# Fitting a minibinder to a histidine kinase surface

How does a small protein grip a patch of oily side chains bordered by charges and exposed backbone? It has to cover the nonpolar surface without stranding polar groups away from water. That is the problem on this histidine kinase from Enterobacteriaceae, where V53 and F54 on a helix lie near a strand running from E8 to L12.

Target sequence: MSVRVADEVFILPLNAVMESLQPREADLHPLAGGERVLEVRGEYLPIVELWKVFNVAGAKTEATQGIVVILQSGGRRYALLVDQLIGSTPGCG

Starting binder, 68 residues: PPRRRFRLTARTKATLRKMLEKPEYAPVLYIIIEMALQRAREQGNEEAVRELEEIKRELERRYGRLLQ

The predicted pose of the binder on its target:
């Protein structure tokens, strides 16, 4: 699965990807210490913002304007924030 | 329009190392490092590859059981 953050394209390992969704403001919850979590079906997932990690200029900094890819690895789930999914078109069928 | 070239900046390295200090982030940090490695290898940035592999080895050394 390819994702875009500003002008950068990254490839996520498919075996870790659970789903993707556009976050809503109502599902975003700030925690003490300034971190945010995303509520998905009653679960609260830590949000990881790729634009912050890679210090990428020009990315969408508002979570509701981007896409969250839900990852599962090491028995934990994470909400990975990106600007856009690339190649989200399924094979022609 | 040309794409911005991926660069492993000092600020990004500092961020990855801060995440390395938090065991709860070890699984997602592994994924992030692999994503960065893929970009660095595509651009032939061998220095970034070596630096990312070093961080990855430290991650595996500290938290190898959490990544299983």
């Amino acid at each position: 699965m390819s994702v875009r953050v500003a002008d950068e394209v990254f490839i996520l390992p498919l075996n870790a990807v659970m789903e993707s969704l556009q976050p809503r403001e109502a599902d975003l919850h700030p925690l003490a210490g300034g971190e945010r979590v995303l509520e998905v079906r009653g679960e609260y997932l830590p949000i990881v913002e790729l634009w912050k990690v890679f210090n990428v200029a020009g990315a969408k900094t508002e979570a509701t304007q981007g896409i969250v890819v839900i990852l599962q690895s090491g028995g934990r789930r994470y909400a990975l924030l990106v600007d856009q999914l690339i190649g989200s078109t399924p094979g022609c069928g | 329009p040309p794409r911005r070239r991926f660069r492993l900046t000092a600020r990004t390295k500092a961020t990855l190392r801060k995440m390395l200090e938090k065991p709860e982030y070890a699984p997602v940090l592994y994924i992030i490092i692999e994503m960065a490695l893929q970009r660095a290898r595509e651009q032939g940035n061998e220095e970034a590859v070596r630096e990312l592999e070093e961080i990855k080895r430290e991650l595996e050394r500290r938290y190898g059981r959490l990544l299983q």

The binder's second helix runs along the site, assisted by its first helix and N-terminal loop. Each mutant is made from the working design, the best so far, and compared with it. All structures and outcomes here come from computation, with none measured at the bench.

## E24S

Binder E24, on the second helix, hydrogen-bonds through its backbone to target Y78. The mutant's predicted affinity is about the same as the working design's. Serine keeps the bond, which needs no particular side chain. The starting sequence stays.

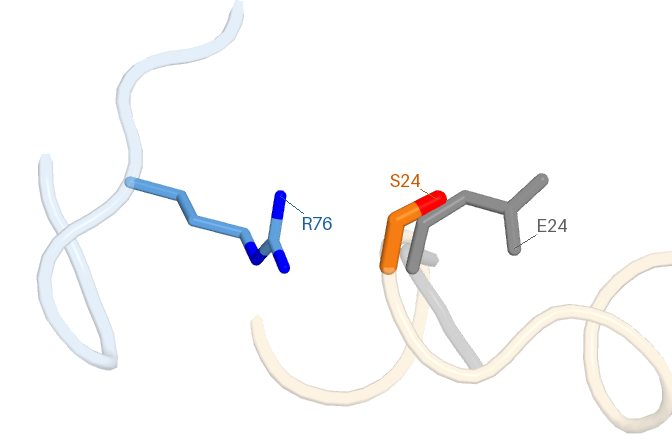
E24S near target R76, with the old side chain gray, the new one orange and target residues blue. These views use one predicted model apiece and draw its polar contacts as dashes; the discussion ignores those that don't recur across predictions.

## R3I/Q38V

Binder R3, in the N-terminal loop, has no steady partner, while Q38 rests against target I11. The pair is predicted to leave binding about as tight as before. Isoleucine reaches target V9, but the shorter valine only grazes I11, so a gain may offset a loss. Neither is kept.

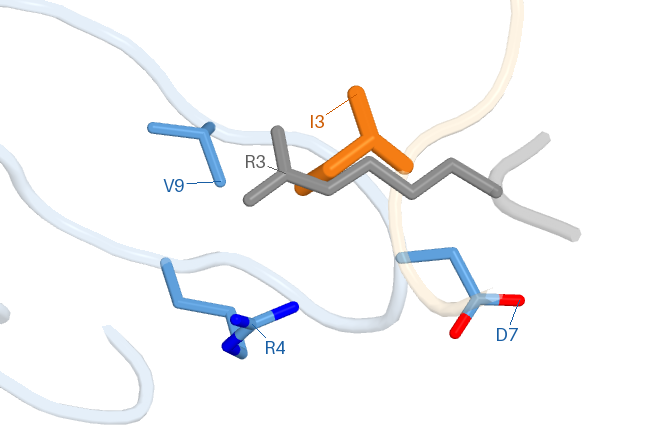
R3I with target R4, D7 and V9.

## R11K/V28P/I31L

Binder R11, on the first helix, lies against target N55. On the second, V28 contacts target V48 and Y78, and I31 contacts target P13 and L71. Modelled binding deteriorates, and the mutant is dropped.

The new residues keep those partners, but binder E24 loses its bond to target Y78, and binder P27 leaves target S73 and G74. A second consecutive proline could distort the helix, though the three mutations are not separated here.

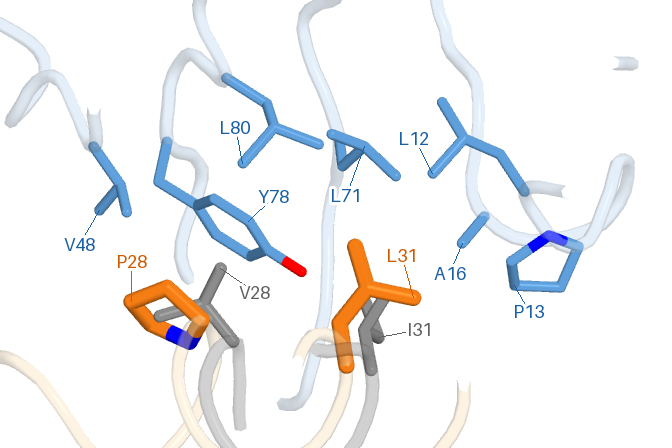
V28P and I31L with target P13, V48, L71 and Y78.

## L16S/I32F

Binder L16, on the first helix, brushes target V53, while I32 nestles against target L50, V53 and F54. The pair is predicted to be very harmful to binding and is discarded. The model finds no convincing placement for the binder. Phenylalanine may be too bulky for this spot, or serine may weaken the binder's own core.

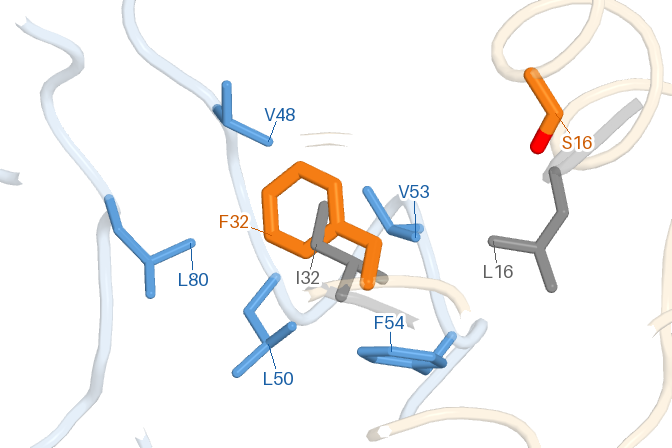
L16S and I32F with target L50, V53 and F54.

## R11T

Binder R11 leans its long, charged side chain on target N55. With threonine, computed affinity appears essentially unchanged. The contact survives, suggesting that it needs neither length nor positive charge. Arginine stays.

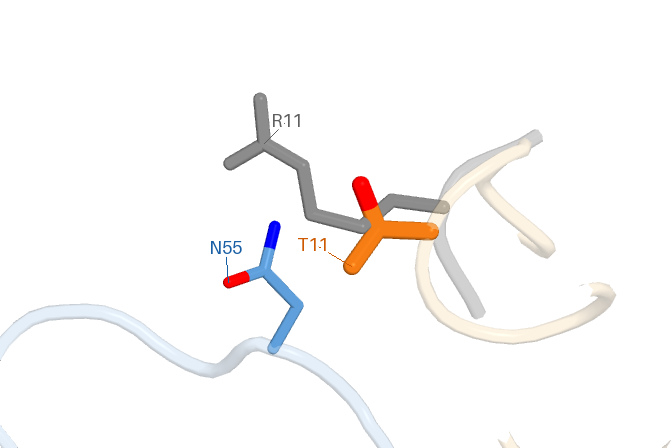
R11T beside target N55.

## E24Q

Binder E24 carries a negative charge but meets target Y78 through its backbone. Glutamine is expected to bind about equally well. As with serine, the bond persists, so the charge seems dispensable. The working design stands.

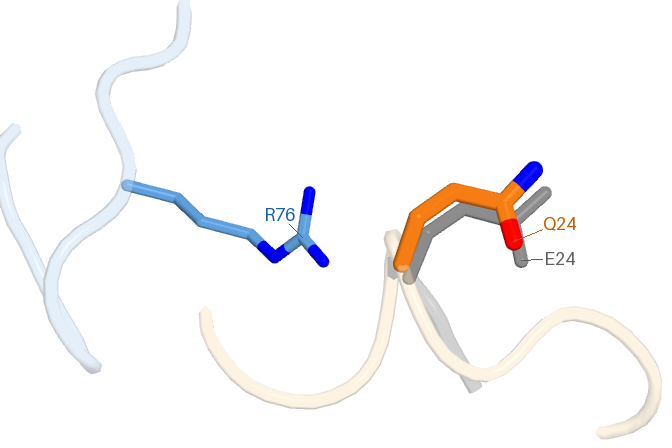
E24Q near target R76.

## Q38R

Binder Q38 sits against target I11. Predicted binding holds steady with arginine, which is not adopted. It covers the same residue, plausibly because both side chains offer a stretch of nonpolar carbon below a polar tip.

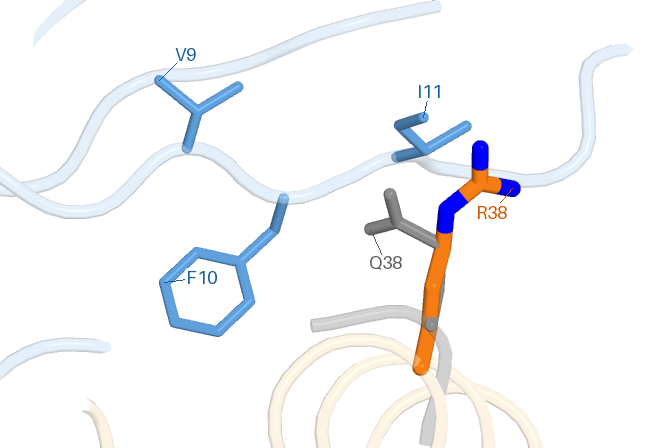
Q38R with target V9, F10 and I11.

## V28A/M35R

On the second helix, binder V28 touches target V48 and Y78, and M35 lies on target F10 and L12. These mutations do severe damage to predicted binding and are dropped. No reliable bound arrangement emerges. Alanine removes nonpolar bulk and arginine brings charge to an oily patch, so either could be responsible.

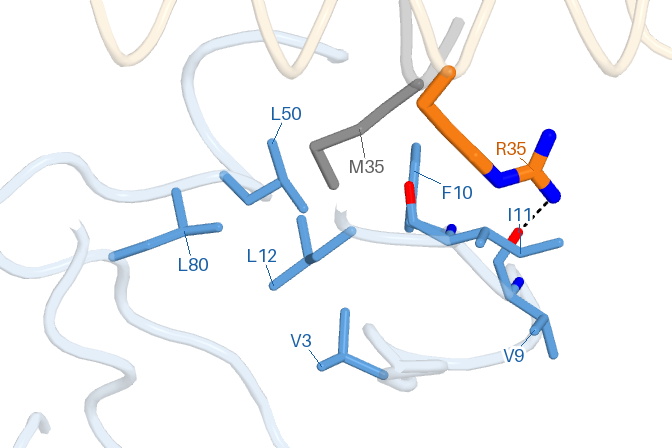
M35R with target F10, L12, L50 and L80.

## R5K

Binder R5, in the N-terminal loop, skims target E8. Lysine gives seemingly the same affinity in the model and is not kept. It has no steady partner, and the salt bridge from binder K22 to target E35 also disappears, hinting that neither contact is decisive.

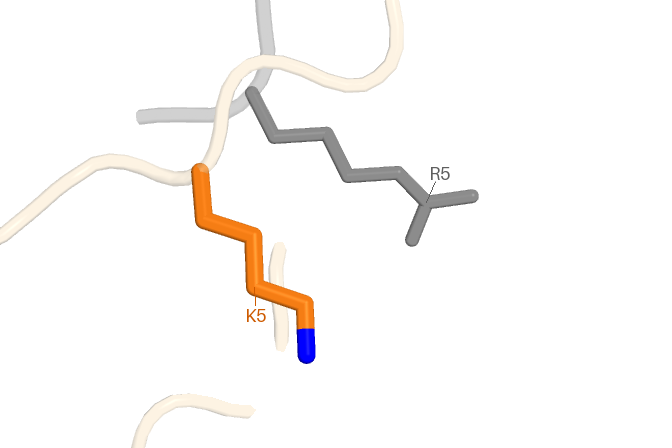
R5K on the binder.

## F6W

Binder F6, in the same loop, rests on target F54. Tryptophan is predicted to bind more tightly, and this mutant becomes the working design.

W6 retains F54 and spreads onto target E8 and F10. Its backbone hydrogen-bonds to E8, and its side chain to the backbone of F54. The larger indole ring likely suits the site because it combines a broad nonpolar face with an NH donor, which phenylalanine lacks.

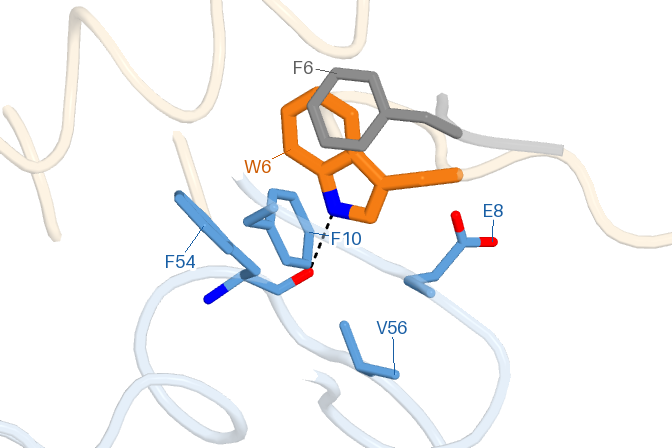
F6W with target E8, F10, F54 and V56.

## T12V/E24S

Binder T12, on the first helix, touches target F54 and now hydrogen-bonds to the backbone of V53 and F54. Binder E24 still bonds to target Y78. Computed binding improves, and both mutations are carried forward.

Valine gives up the hydroxyl's bonds but stays against F54, while S24 keeps its backbone bond. Since E24S alone was neutral earlier, T12V is the likelier contributor, though it is never tested alone. A methyl group may be cheaper to bury here than a hydroxyl.

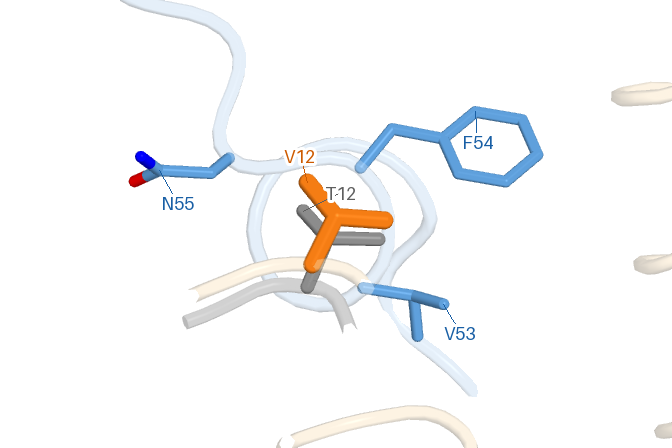
T12V with target V53, F54 and N55.

## S24G/A36V/L66F

Binder S24 bonds to target Y78, A36 sits against target F54, and L66, on the third helix, grazes target G74. The combination is strongly detrimental to predicted binding and is set aside. All three positions keep their partners, so the contacts do not explain the drop. Glycine could loosen the helix, or either larger residue could crowd its neighbors.

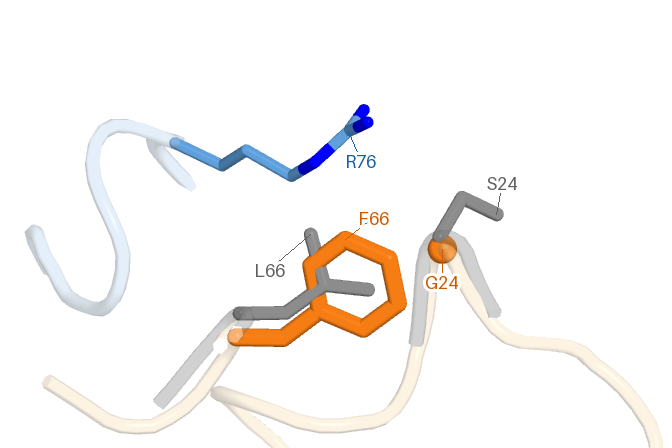
S24G and L66F, with target R76.

## Y30R

Binder Y30 is on the second helix but has no lasting contact with the target. Predicted affinity with arginine is about the same. It finds no partner either, consistent with a position outside the interface. Tyrosine stays.

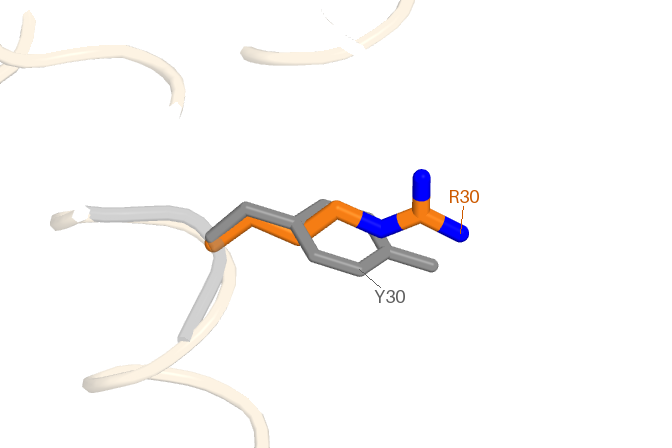
Y30R on the binder.

## R11D/P27L

Binder R11 touches target N55, and P27, early in the second helix, fits against target S73, G74 and Y78. The mutant is expected to bind far less tightly and is dropped.

Aspartate hydrogen-bonds to N55 and leucine additionally reaches target R76, so the loss is not evident from the contacts. Proline's rigidity may matter, or position 11 may tolerate a neutral residue but not an acid.

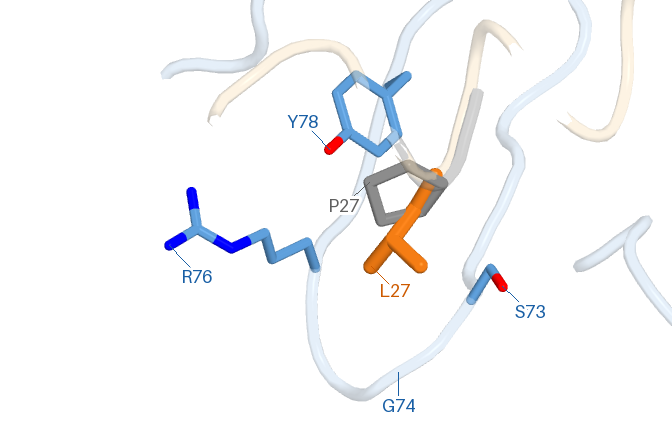
P27L with target S73, G74, R76 and Y78.

## L37I/Q38H/R39K

On the second helix, binder L37 has no steady target contact and Q38 meets target I11. R39 lies on target F10 and forms a salt bridge with target E8. Modelled binding improves, and all three mutations join the working design.

I37 remains off the interface, and H38 covers I11. K39 keeps arginine's partners and restores a hydrogen bond to the backbone of target V9, seen in the starting design. That bond may help, but no mutation can be credited individually.

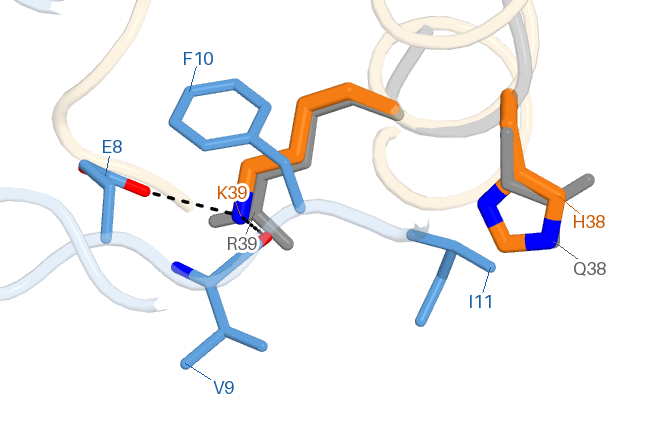
Q38H and R39K with target E8, V9, F10 and I11.

## R11K/K18R

On the first helix, binder R11 contacts target N55, while K18 has no regular partner. The swaps are inconsequential for predicted binding and are not kept. K11 still meets N55 and R18 stays free, as might be expected when both charges are preserved.

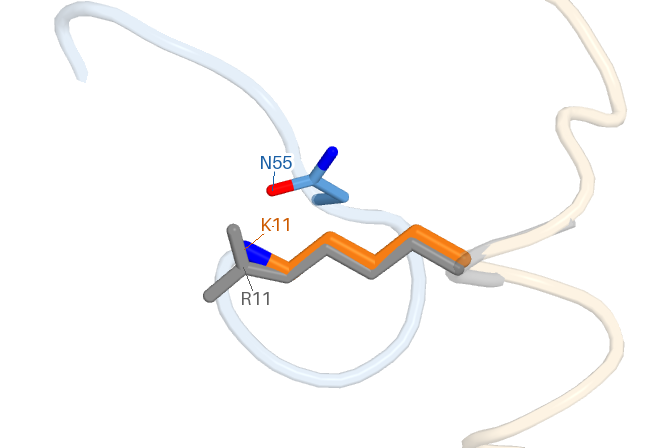
R11K beside target N55.

## The resulting design

The best design carries F6W/T12V/E24S/L37I/Q38H/R39K. It is predicted to bind far better than the start, with a confidently modelled interface.

Final sequence: PPRRRWRLTARVKATLRKMLEKPSYAPVLYIIIEMAIHKAREQGNEEAVRELEEIKRELERRYGRLLQ

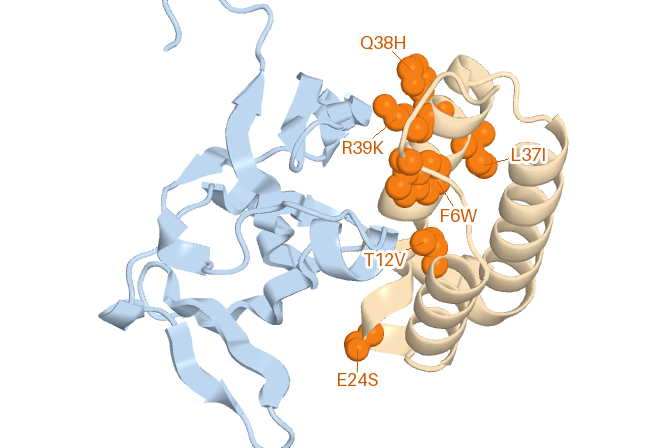
The final complex, with the target pale blue, the binder pale orange and side chains that differ from the start as orange spheres.

## What this target wants

The predictions favor nonpolar cover around target F54, supplied by binder W6, V12, I32 and A36, with T15 and M19 on neighboring V53. Tryptophan at position 6 has the clearest support, apparently pairing aromatic packing with a bond to exposed backbone.

Along the second helix, the favored design keeps compact P27 and hydrophobic V28, I31 and M35. At the target's strand, it uses a side chain at 38 long enough to cover I11 and a positive one at 39 to meet E8. Binder positions 5, 11, 18, 24 and 30 accept at least some substitutions.

The predictions argue for caution with extra bulk at 27, 32 or 36, proline or alanine at 28, and charge at 35. The same goes for an acid at 11, serine at 16, glycine at 24 and phenylalanine at 66. Each appears only in an unfavorable combination, so its individual cost remains uncertain.